# Antibody Fv variants against a Curtobacterium ArsR/SmtB transcription factor

## Starting design and pose

The starting design is an antibody Fv modelled against an ArsR/SmtB family transcription factor from an unclassified Curtobacterium. The target sequence may represent one domain of the protein.

Target: MSESSSEPAVLDIISGLGNVTRALIIRSLSGMATPRSADEIAETLNVSRDNAQEHIAVLAKLGVLTLTPAAGPTARPRYLVDTETLSRRLEQTRTYLLNQ

Starting Fv: VH: EVKLHQSGAELVNPGASVKISCKAPGYKFTGLFMEWVKQRPGHGLEWIGEINPSNGKTNYNEKFKDKATFTADTSSNTAYMQLSSLTSDDSAVYYCAKGNYNYWGQGTTVTVSS VL: DIELTQSPSSMYASLGERVTITCKASQDIEGVINWFQQKPGKSPKTLIYHTTSLKDGVPSRFSGSGSGQDYSLIISSLEFEDMGIYYCLQGLEFPLTFGGGTKLELK

The two are predicted to dock like this:
């Protein structure tokens, strides 16, 4: 039971990171000095806001992005890469792929 | 061991301008902001601002908005900071940094003659 | 602007000693803080980002902690090469602001 419980998480991270736009979102956010909104991410990658938001939602569900709370009712959420979670999930993927 | 390469030291007259360059490897130049930082002896570090080389978007510290101008040239993987109307307060070491400060330039010393 | 107050401004410590450097923000910075080491004549070097994340190649004796307005850089057992000046930087809001620095010298 516990052995099989890690396989779905690994397959989810492979599916979630197996997209060029999502990889670029992670790379871009990792290189930014401040948290950035979906609009700022879309502008940086030259994609629509809706497209960026869709990919951000996938990454957030995987736990690889953290949300900085909005400061007020009109403030937009801003995102950071959760580097600890990303690193942990990549290491789990490595061990899974290498049968370790 | 990725390092950013900055242009060399400058000795300039008051009122002049200087343009500092910062070159990065191509795979690190696009998609990442270039940060600019000032360090005066004994005064710590000050953030000047940043530029996104991919679209030219800038964010300036208001303190430096009339002092510094950022540009970038993606064909040469080089970002630039121009400092205008130099005074003795502008004598400092200037750094570029990228990738949320994971990569730093070696610094460029600007000395404004009195 | 968010002000960062580093403490102490300078200190002496012995090899093997546990060293703690603090950074207090004038408002909640949500853990968006980096720590840097600068040795004489060199550019700064990132040690920690996002409060606790250790940059690749930085020795594990370095760690970070904190939340809200109060953050710390910890060296669990001081080594000779750890001498230098340490800075914090908040990245939550523009303008980005550095702490005033902490000079760490061997006793």
């Amino acid at each position: 039971m516990s052995e099989s419980s890690s396989e779905p998480a690994v397959l989810d991270i492979i599916s979630g990171l197996g997209n060029v736009t999502r990889a670029l979102i992670i790379r871009s956010l990792s290189g930014m000095a401040t948290p950035r909104s979906a609009d700022e991410i879309a502008e940086t990658l030259n994609v629509s806001r809706d497209n960026a938001q869709e990919h951000i939602a996938v990454l957030a569900k995987l736990g690889v992005l953290t949300l900085t709370p909005a400061a007020g009712p009109t403030a937009r959420p801003r995102y950071l890469v959760d580097t600890e979670t990303l690193s942990r999930r990549l290491e789990q993927t490595r061990t899974y792929l290498l049968n370790q | 061991e990725v390092k950013l390469h900055q242009s060399g030291a400058e000795l300039v007259n008051p009122g002049a301008s200087v343009k500092i360059s910062c070159k990065a490897p191509g795979y690190k130049f696009t998609g990442l902001f270039m940060e600019w930082v000032k360090q005066r002896p004994g005064h710590g570090l000050e953030w000047i601002g940043e530029i996104n080389p991919s679209n030219g978007k800038t964010n300036y510290n208001e303190k430096f908005k009339d002092k510094a101008t950022f540009t970038a040239d993606t064909s040469s993987n080089t970002a630039y900071m121009q400092l205008s109307s130099l005074t003795s307060d502008d004598s400092a070491v200037y750094y570029c940094a990228k990738g949320n400060y994971n990569y730093w330039g070696q610094g460029t010393t600007v000395t404004v003659s009195s | 602007d968010i002000e960062l107050t580093q403490s102490p401004s300078s200190m002496y410590a012995s090899l093997g000693e546990r060293v703690t450097i603090t950074c207090k923000a004038s408002q909640d910075i949500e853990g968006v803080i980096n720590w840097f080491q600068q040795k004489p004549g060199k550019s700064p070097k990132t040690l920690i980002y996002h409060t606790t994340s250790l940059k690749d190649g930085v020795p594990s004796r370095f760690s970070g902690s904190g939340s809200g307005q109060d953050y710390s850089l910890i060296i669990s057992s001081l080594e000779f090469e750890d001498m230098g000046i340490y800075y914090c930087l908040q990245g939550l809001e523009f303008p980005l602001t550095f702490g005033g620095g902490t000079k760490l010298e061997l006793k």

All structures and binding effects here are computed predictions that experiments would have to confirm. Heavy- and light-chain residues carry the prefixes H: and L:, target residues have none, and numbering is sequential along each chain.

The Fv sits over the target loop from Met32 to Arg36. H:Phe33 packs on Met32 and Arg36, H:Asn100 on Met32, L:Phe94 on Thr34 and L:Val32 on Pro35. In the preceding helix, Arg27 hydrogen-bonds to the CDR-H1 backbone, and Gly31 makes a backbone-to-backbone bond with H:Asn100. Salt bridges join H:Glu50 to Arg36, H:Lys57 to Glu43 and L:Glu93 to Arg78. The light chain also reaches Leu80 and Thr83.

Each variant is built on and compared with the baseline, the best design so far.

## L:S53N

L:S53N in CDR-L2 is predicted to be tolerated, ranking about level with the baseline. The serine hydrogen-bonds to Thr83, whereas asparagine packs against it, so that bond appears dispensable. The serine stays.

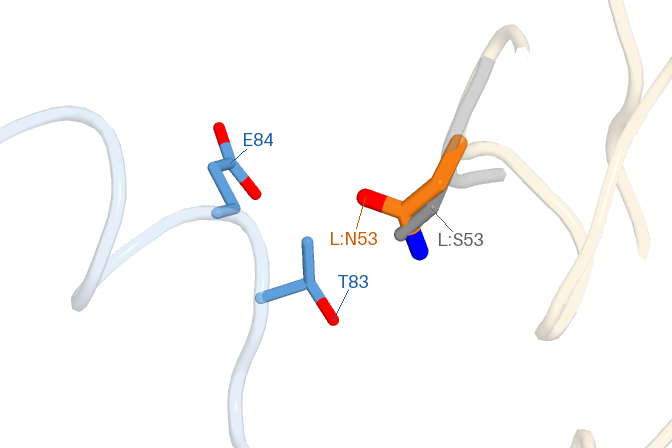
L:S53N beside Thr83 and Glu84, with the old side chain gray, the new one orange and target residues blue. Dashes in these pictures mark polar contacts in a single prediction; a bond that most other predictions lack is treated as absent in the text.

## L:E30Y

The CDR-L1 replacement L:E30Y is predicted to be advantageous. Glutamate only grazes Thr68 and Pro69, but tyrosine packs on Pro69. Aromatic rings sit well against proline, which plausibly explains the gain. This variant becomes the baseline.

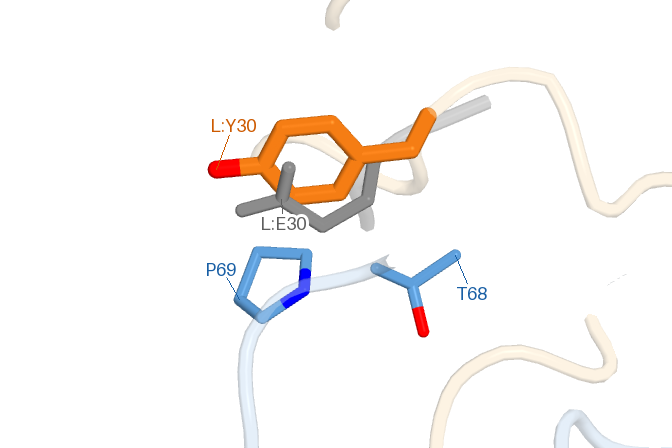
L:E30Y with Thr68 and Pro69.

## H:E50Y

H:E50Y in CDR-H2 ranks far lower. Glutamate forms a salt bridge with Arg36, and with tyrosine there is no reliable model of the complex. Lost charge pairing and added bulk could both contribute. The glutamate is retained.

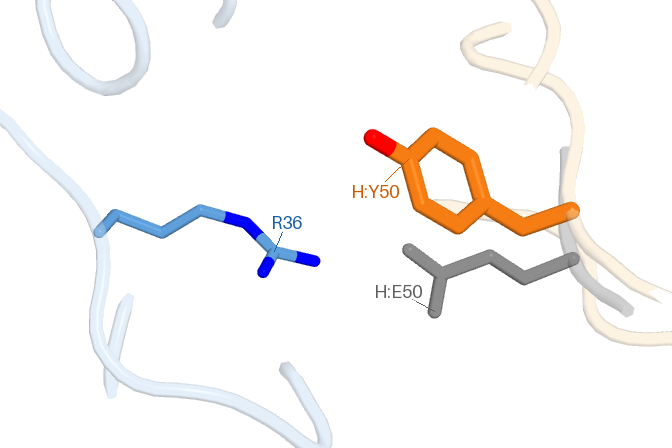
H:E50Y with Arg36.

## L:G91Y

In CDR-L3, L:G91Y is predicted to be severely damaging. The glycine lightly touches Ala33, Thr34 and Pro35, while the variant's placement on the target is uncertain. The loop may pass too close to admit a ring. The baseline is unchanged.

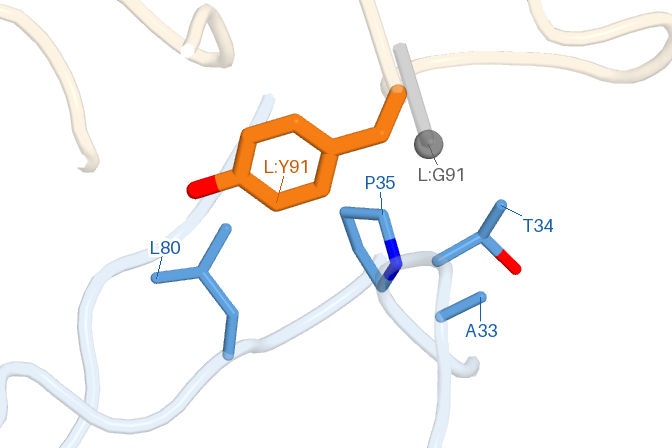
L:G91Y with Ala33, Thr34, Pro35 and Leu80.

## H:N100W

The CDR-H3 variant H:N100W ranks far below the baseline. Asparagine bonds to Gly31 through its backbone and packs on Gly31 and Met32. Tryptophan yields no dependable pose, probably because its indole is too large for this close approach. It is discarded.

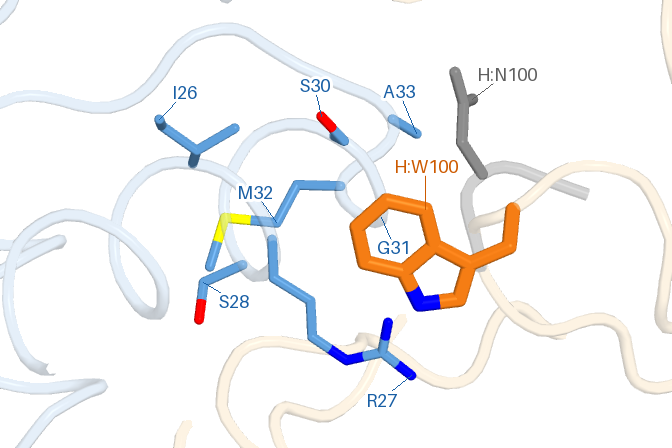
H:N100W laid onto the earlier design's pose, near Arg27, Ser30, Gly31, Met32 and Ala33.

## H:N52E

H:N52E in CDR-H2 is predicted to be damaging. Glutamate packs on Thr44, which asparagine only brushes, and L:Leu96 loses the packing on Thr34 that it has in the baseline. A negative charge near Glu43 may be unfavorable, though the contacts do not establish this. Asparagine stays.

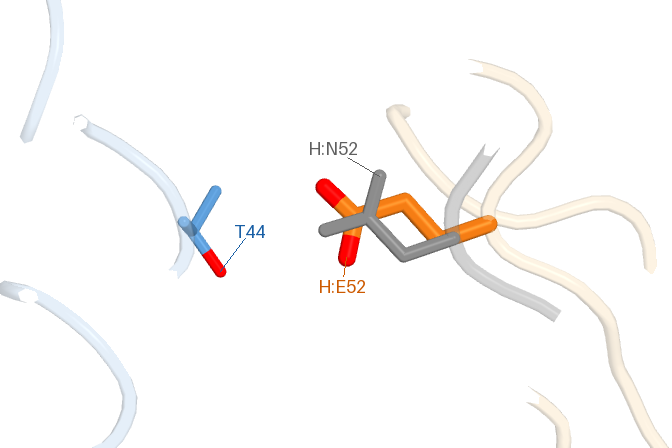
H:N52E with Thr44.

## L:G91L

With L:G91L, the design ranks far lower. Leucine packs on Ala33, where glycine makes only light contact. However, H:Asn100 loses its backbone bond and packing with Gly31, and H:Phe33 leaves Arg36 and takes up a backbone bond to Gly31. Together with the tyrosine result, this suggests that bulk here displaces the target loop. Glycine is kept.

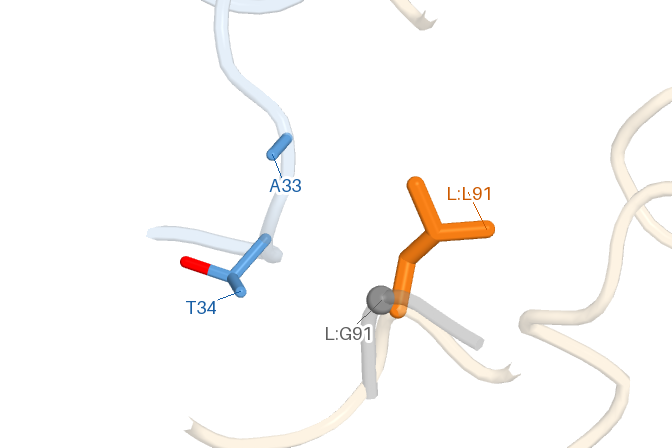
L:G91L with Ala33 and Thr34.

## H:G99I

H:G99I in CDR-H3 ranks lower. Glycine skims Gly31, and isoleucine merely skims Ala33. H:Asn100 trades its Gly31 bond for one to the Met32 backbone, and L:Leu96 comes off Thr34. New hydrogen bonds from H:Asn52 to Thr44 and from H:Tyr101 to the Arg27 backbone evidently do not compensate. The branched side chain may shift CDR-H3, and it is not adopted.

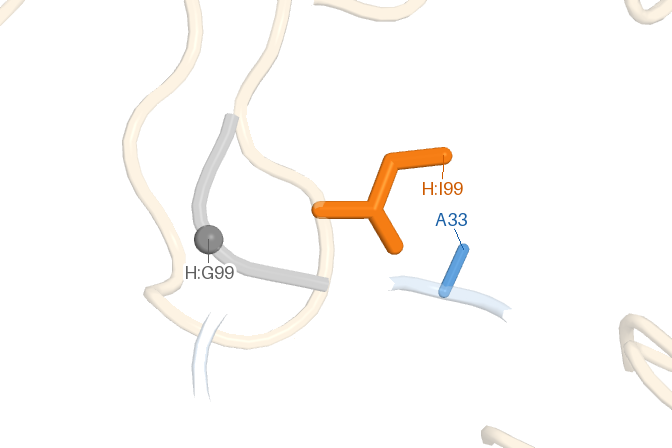
H:G99I near Ala33, with the old binder laid onto the new pose.

## L:S53E

The prediction for L:S53E is strongly damaging. Glutamate keeps a hydrogen bond to Thr83 and adds packing there. The backbones of L:Gly91 and L:Leu92 gain bonds to Thr34, while L:Val32 leaves Pro35 and L:Leu96 leaves Thr34. Since neutral asparagine is tolerated, repulsion from nearby Glu84 is a possible cause. Serine remains.

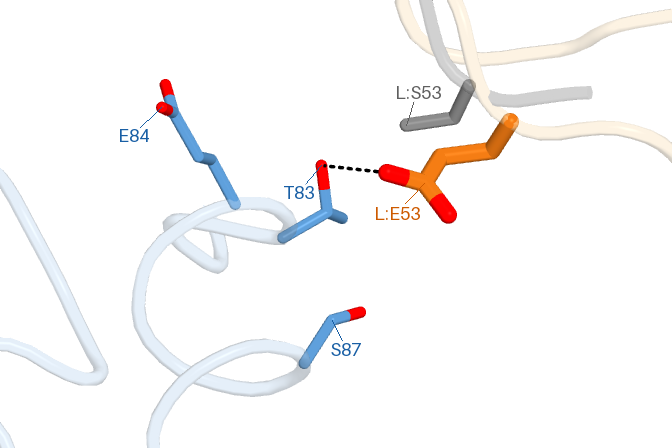
L:S53E with Thr83, Glu84 and Ser87.

## L:L96P

L:L96P in CDR-L3 is predicted to be damaging. Leucine packs on Thr34, which proline scarcely reaches. Proline also restricts the backbone and removes an amide hydrogen, so altered loop shape may matter as well as lost packing. The baseline stands.

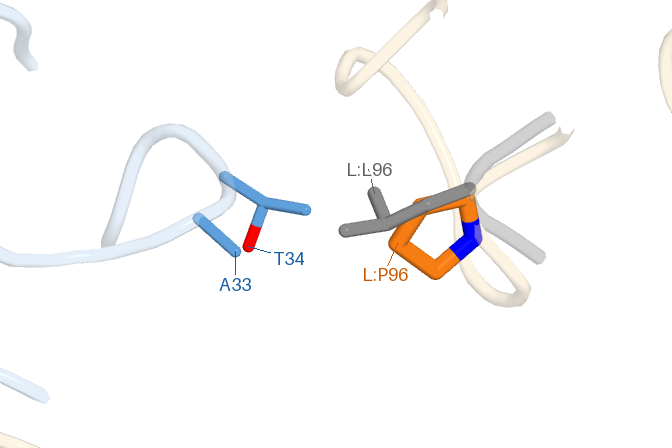
L:L96P with Ala33 and Thr34.

## L:L92Q

The ranking is essentially unchanged by L:L92Q in CDR-L3. Both residues hydrogen-bond to Arg78 through the backbone, which may explain the tolerance. L:Leu96 loses its Thr34 packing without an evident penalty, so that contact alone is unlikely to explain the earlier declines. The replacement is not carried forward.

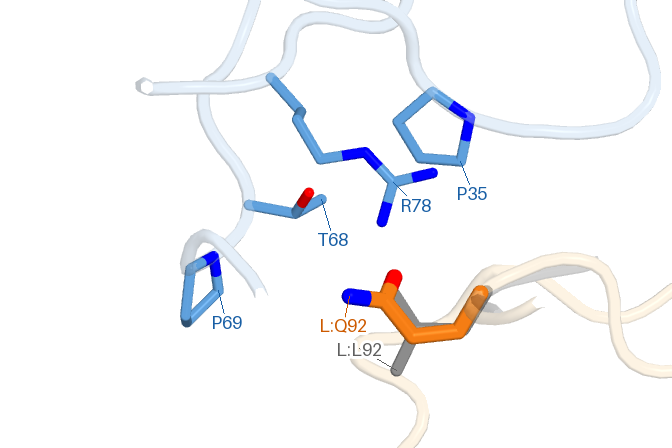
L:L92Q with Pro35, Thr68, Pro69 and Arg78.

## H:F33Q

H:F33Q in CDR-H1 ranks below the baseline. Phenylalanine packs on Met32 and Arg36, whereas glutamine keeps only Met32, and H:Asn100 stops packing on Gly31. A polar amide may be a poor partner for the nonpolar methionine. The variant is set aside.

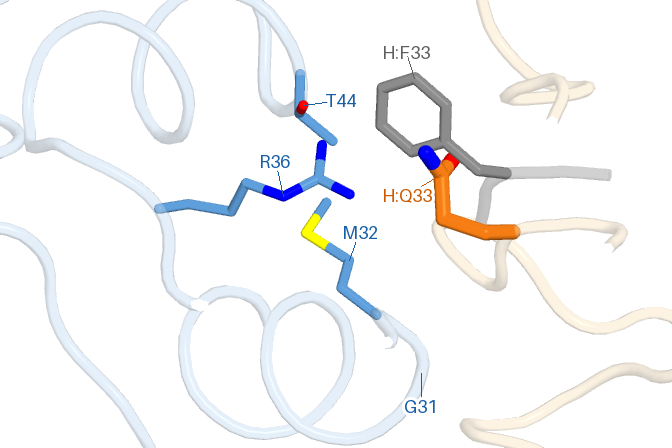
H:F33Q with Gly31, Met32, Arg36 and Thr44.

## H:G99L

H:G99L is predicted to be highly damaging. Glycine's light touch on Gly31 gives way to a leucine with no persistent target contact. H:Asn100 loses its Gly31 bond and its packing on Gly31 and Met32, bonding to the Met32 backbone instead. H:Tyr101 gains packing on Gly31, and the L:Gly91 backbone bonds to Thr34. As with isoleucine, added bulk seems to disturb the neighboring asparagine. Glycine stays.

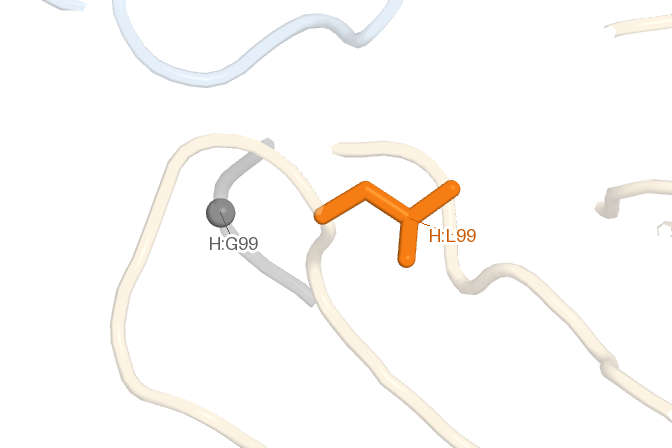
H:G99L with the old binder laid onto the new pose and no target residue close enough to draw.

## H:N100Q

Lengthening the amide side chain with H:N100Q gives a variant that ranks lower. Asparagine's contacts with Gly31 and Met32 give way to hydrogen bonds to the Leu29 and Met32 backbones and packing on Ser30. H:Phe33 gains a backbone bond to Gly31. The shorter residue appears to fit this helix end better and is retained.

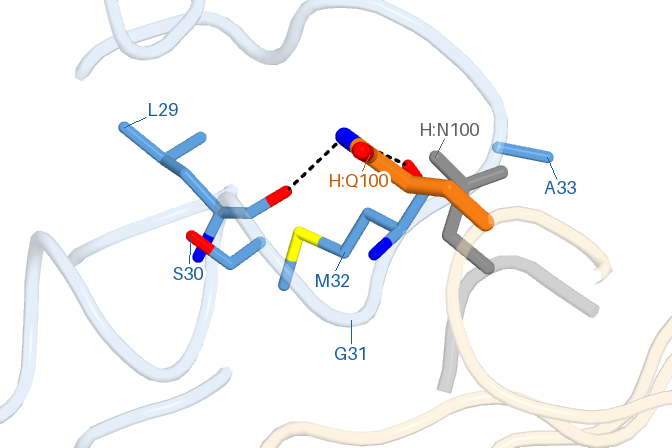
H:N100Q with Leu29, Ser30, Gly31, Met32 and Ala33.

## H:F29T

H:F29T in CDR-H1 ranks higher. Phenylalanine has no lasting target contact and threonine only grazes Arg27, so the benefit is probably indirect, perhaps through a resettling of the loop. The H:Thr30 backbone regains a bond to Arg27 seen in the starting design, H:Lys57 packs on Glu43, and H:Asn100 packs on Ala33. H:Leu32 comes off Gly31 and L:Leu96 off Thr34. The new baseline carries H:F29T/L:E30Y.

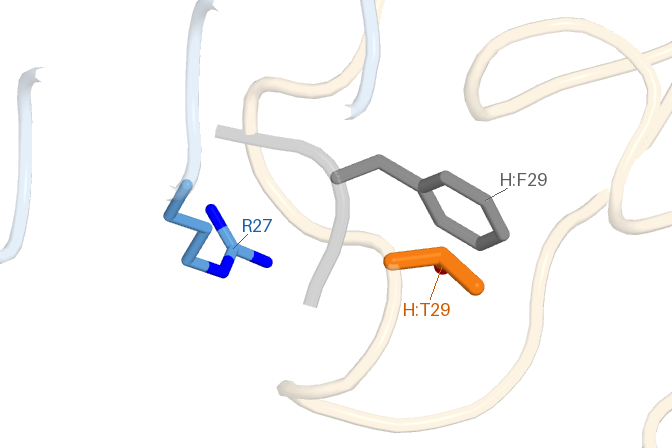
H:F29T with Arg27.

## H:K28E

The charge reversal H:K28E in CDR-H1 is predicted to be tolerated, with little change in rank. Lysine and glutamate both bond to Arg27 through the backbone, and no salt bridge appears, so side-chain charge seems unimportant here. Lysine stays.

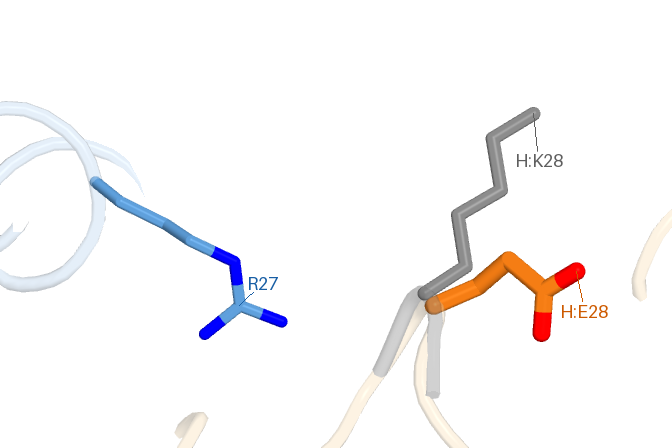
H:K28E with Arg27.

## H:F33V

H:F33V is predicted to be advantageous. Valine keeps the packing on Met32 and gives up phenylalanine's contact with Arg36, while H:Lys57 loses its packing on Glu43. Glutamine also leaves Arg36 yet ranks lower, so the difference may lie in valine being compact and nonpolar. The contacts alone do not explain the gain. The replacement is kept.

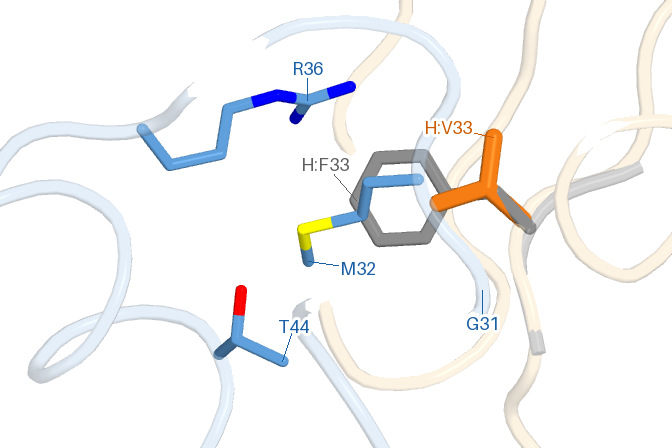
H:F33V with Gly31, Met32, Arg36 and Thr44.

## Final design

The best design is H:F29T/H:F33V/L:E30Y, which ranks far higher than the start and has a confidently predicted interface.

Final Fv: VH: EVKLHQSGAELVNPGASVKISCKAPGYKTTGLVMEWVKQRPGHGLEWIGEINPSNGKTNYNEKFKDKATFTADTSSNTAYMQLSSLTSDDSAVYYCAKGNYNYWGQGTTVTVSS VL: DIELTQSPSSMYASLGERVTITCKASQDIYGVINWFQQKPGKSPKTLIYHTTSLKDGVPSRFSGSGSGQDYSLIISSLEFEDMGIYYCLQGLEFPLTFGGGTKLELK

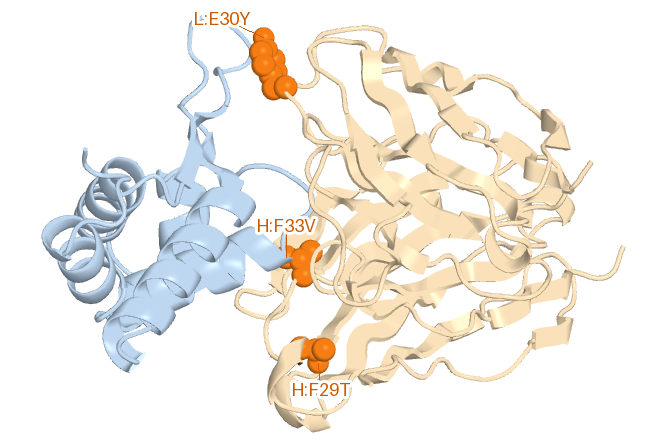
The final complex, with the target pale blue, the binder pale orange and the side chains changed by H:F29T/H:F33V/L:E30Y as orange spheres.

## What the target wants from a binder

The predictions favor a close fit around Gly31 to Thr34. H:Asn100 bonds to Gly31 and packs on Gly31, Met32 and Ala33, with glycine preferred at H:99 and L:91. Met32 is best served by compact, nonpolar valine at H:33, and Pro69 by an aromatic ring at L:30. Threonine is favored over phenylalanine at H:29, beside the CDR-H1 backbone that holds Arg27.

Around this center, the models keep H:Glu50 paired with Arg36 and neutral H:Asn52 bonded to Thr44. The salt bridges from H:Lys57 to Glu43 and L:Glu93 to Arg78 also persist, as does packing of L:Phe94 on Thr34 and L:Tyr49 on Thr83, though none of these binder residues is varied. H:28 and L:92 contact the target through the backbone and accept the replacements tried.

The predictions disfavor bulk at L:91, H:99 and H:100, tyrosine at H:50, glutamate at H:52 or L:53, glutamine at H:33 and proline at L:96. New contacts do not appear to repay a disturbed fit around Gly31.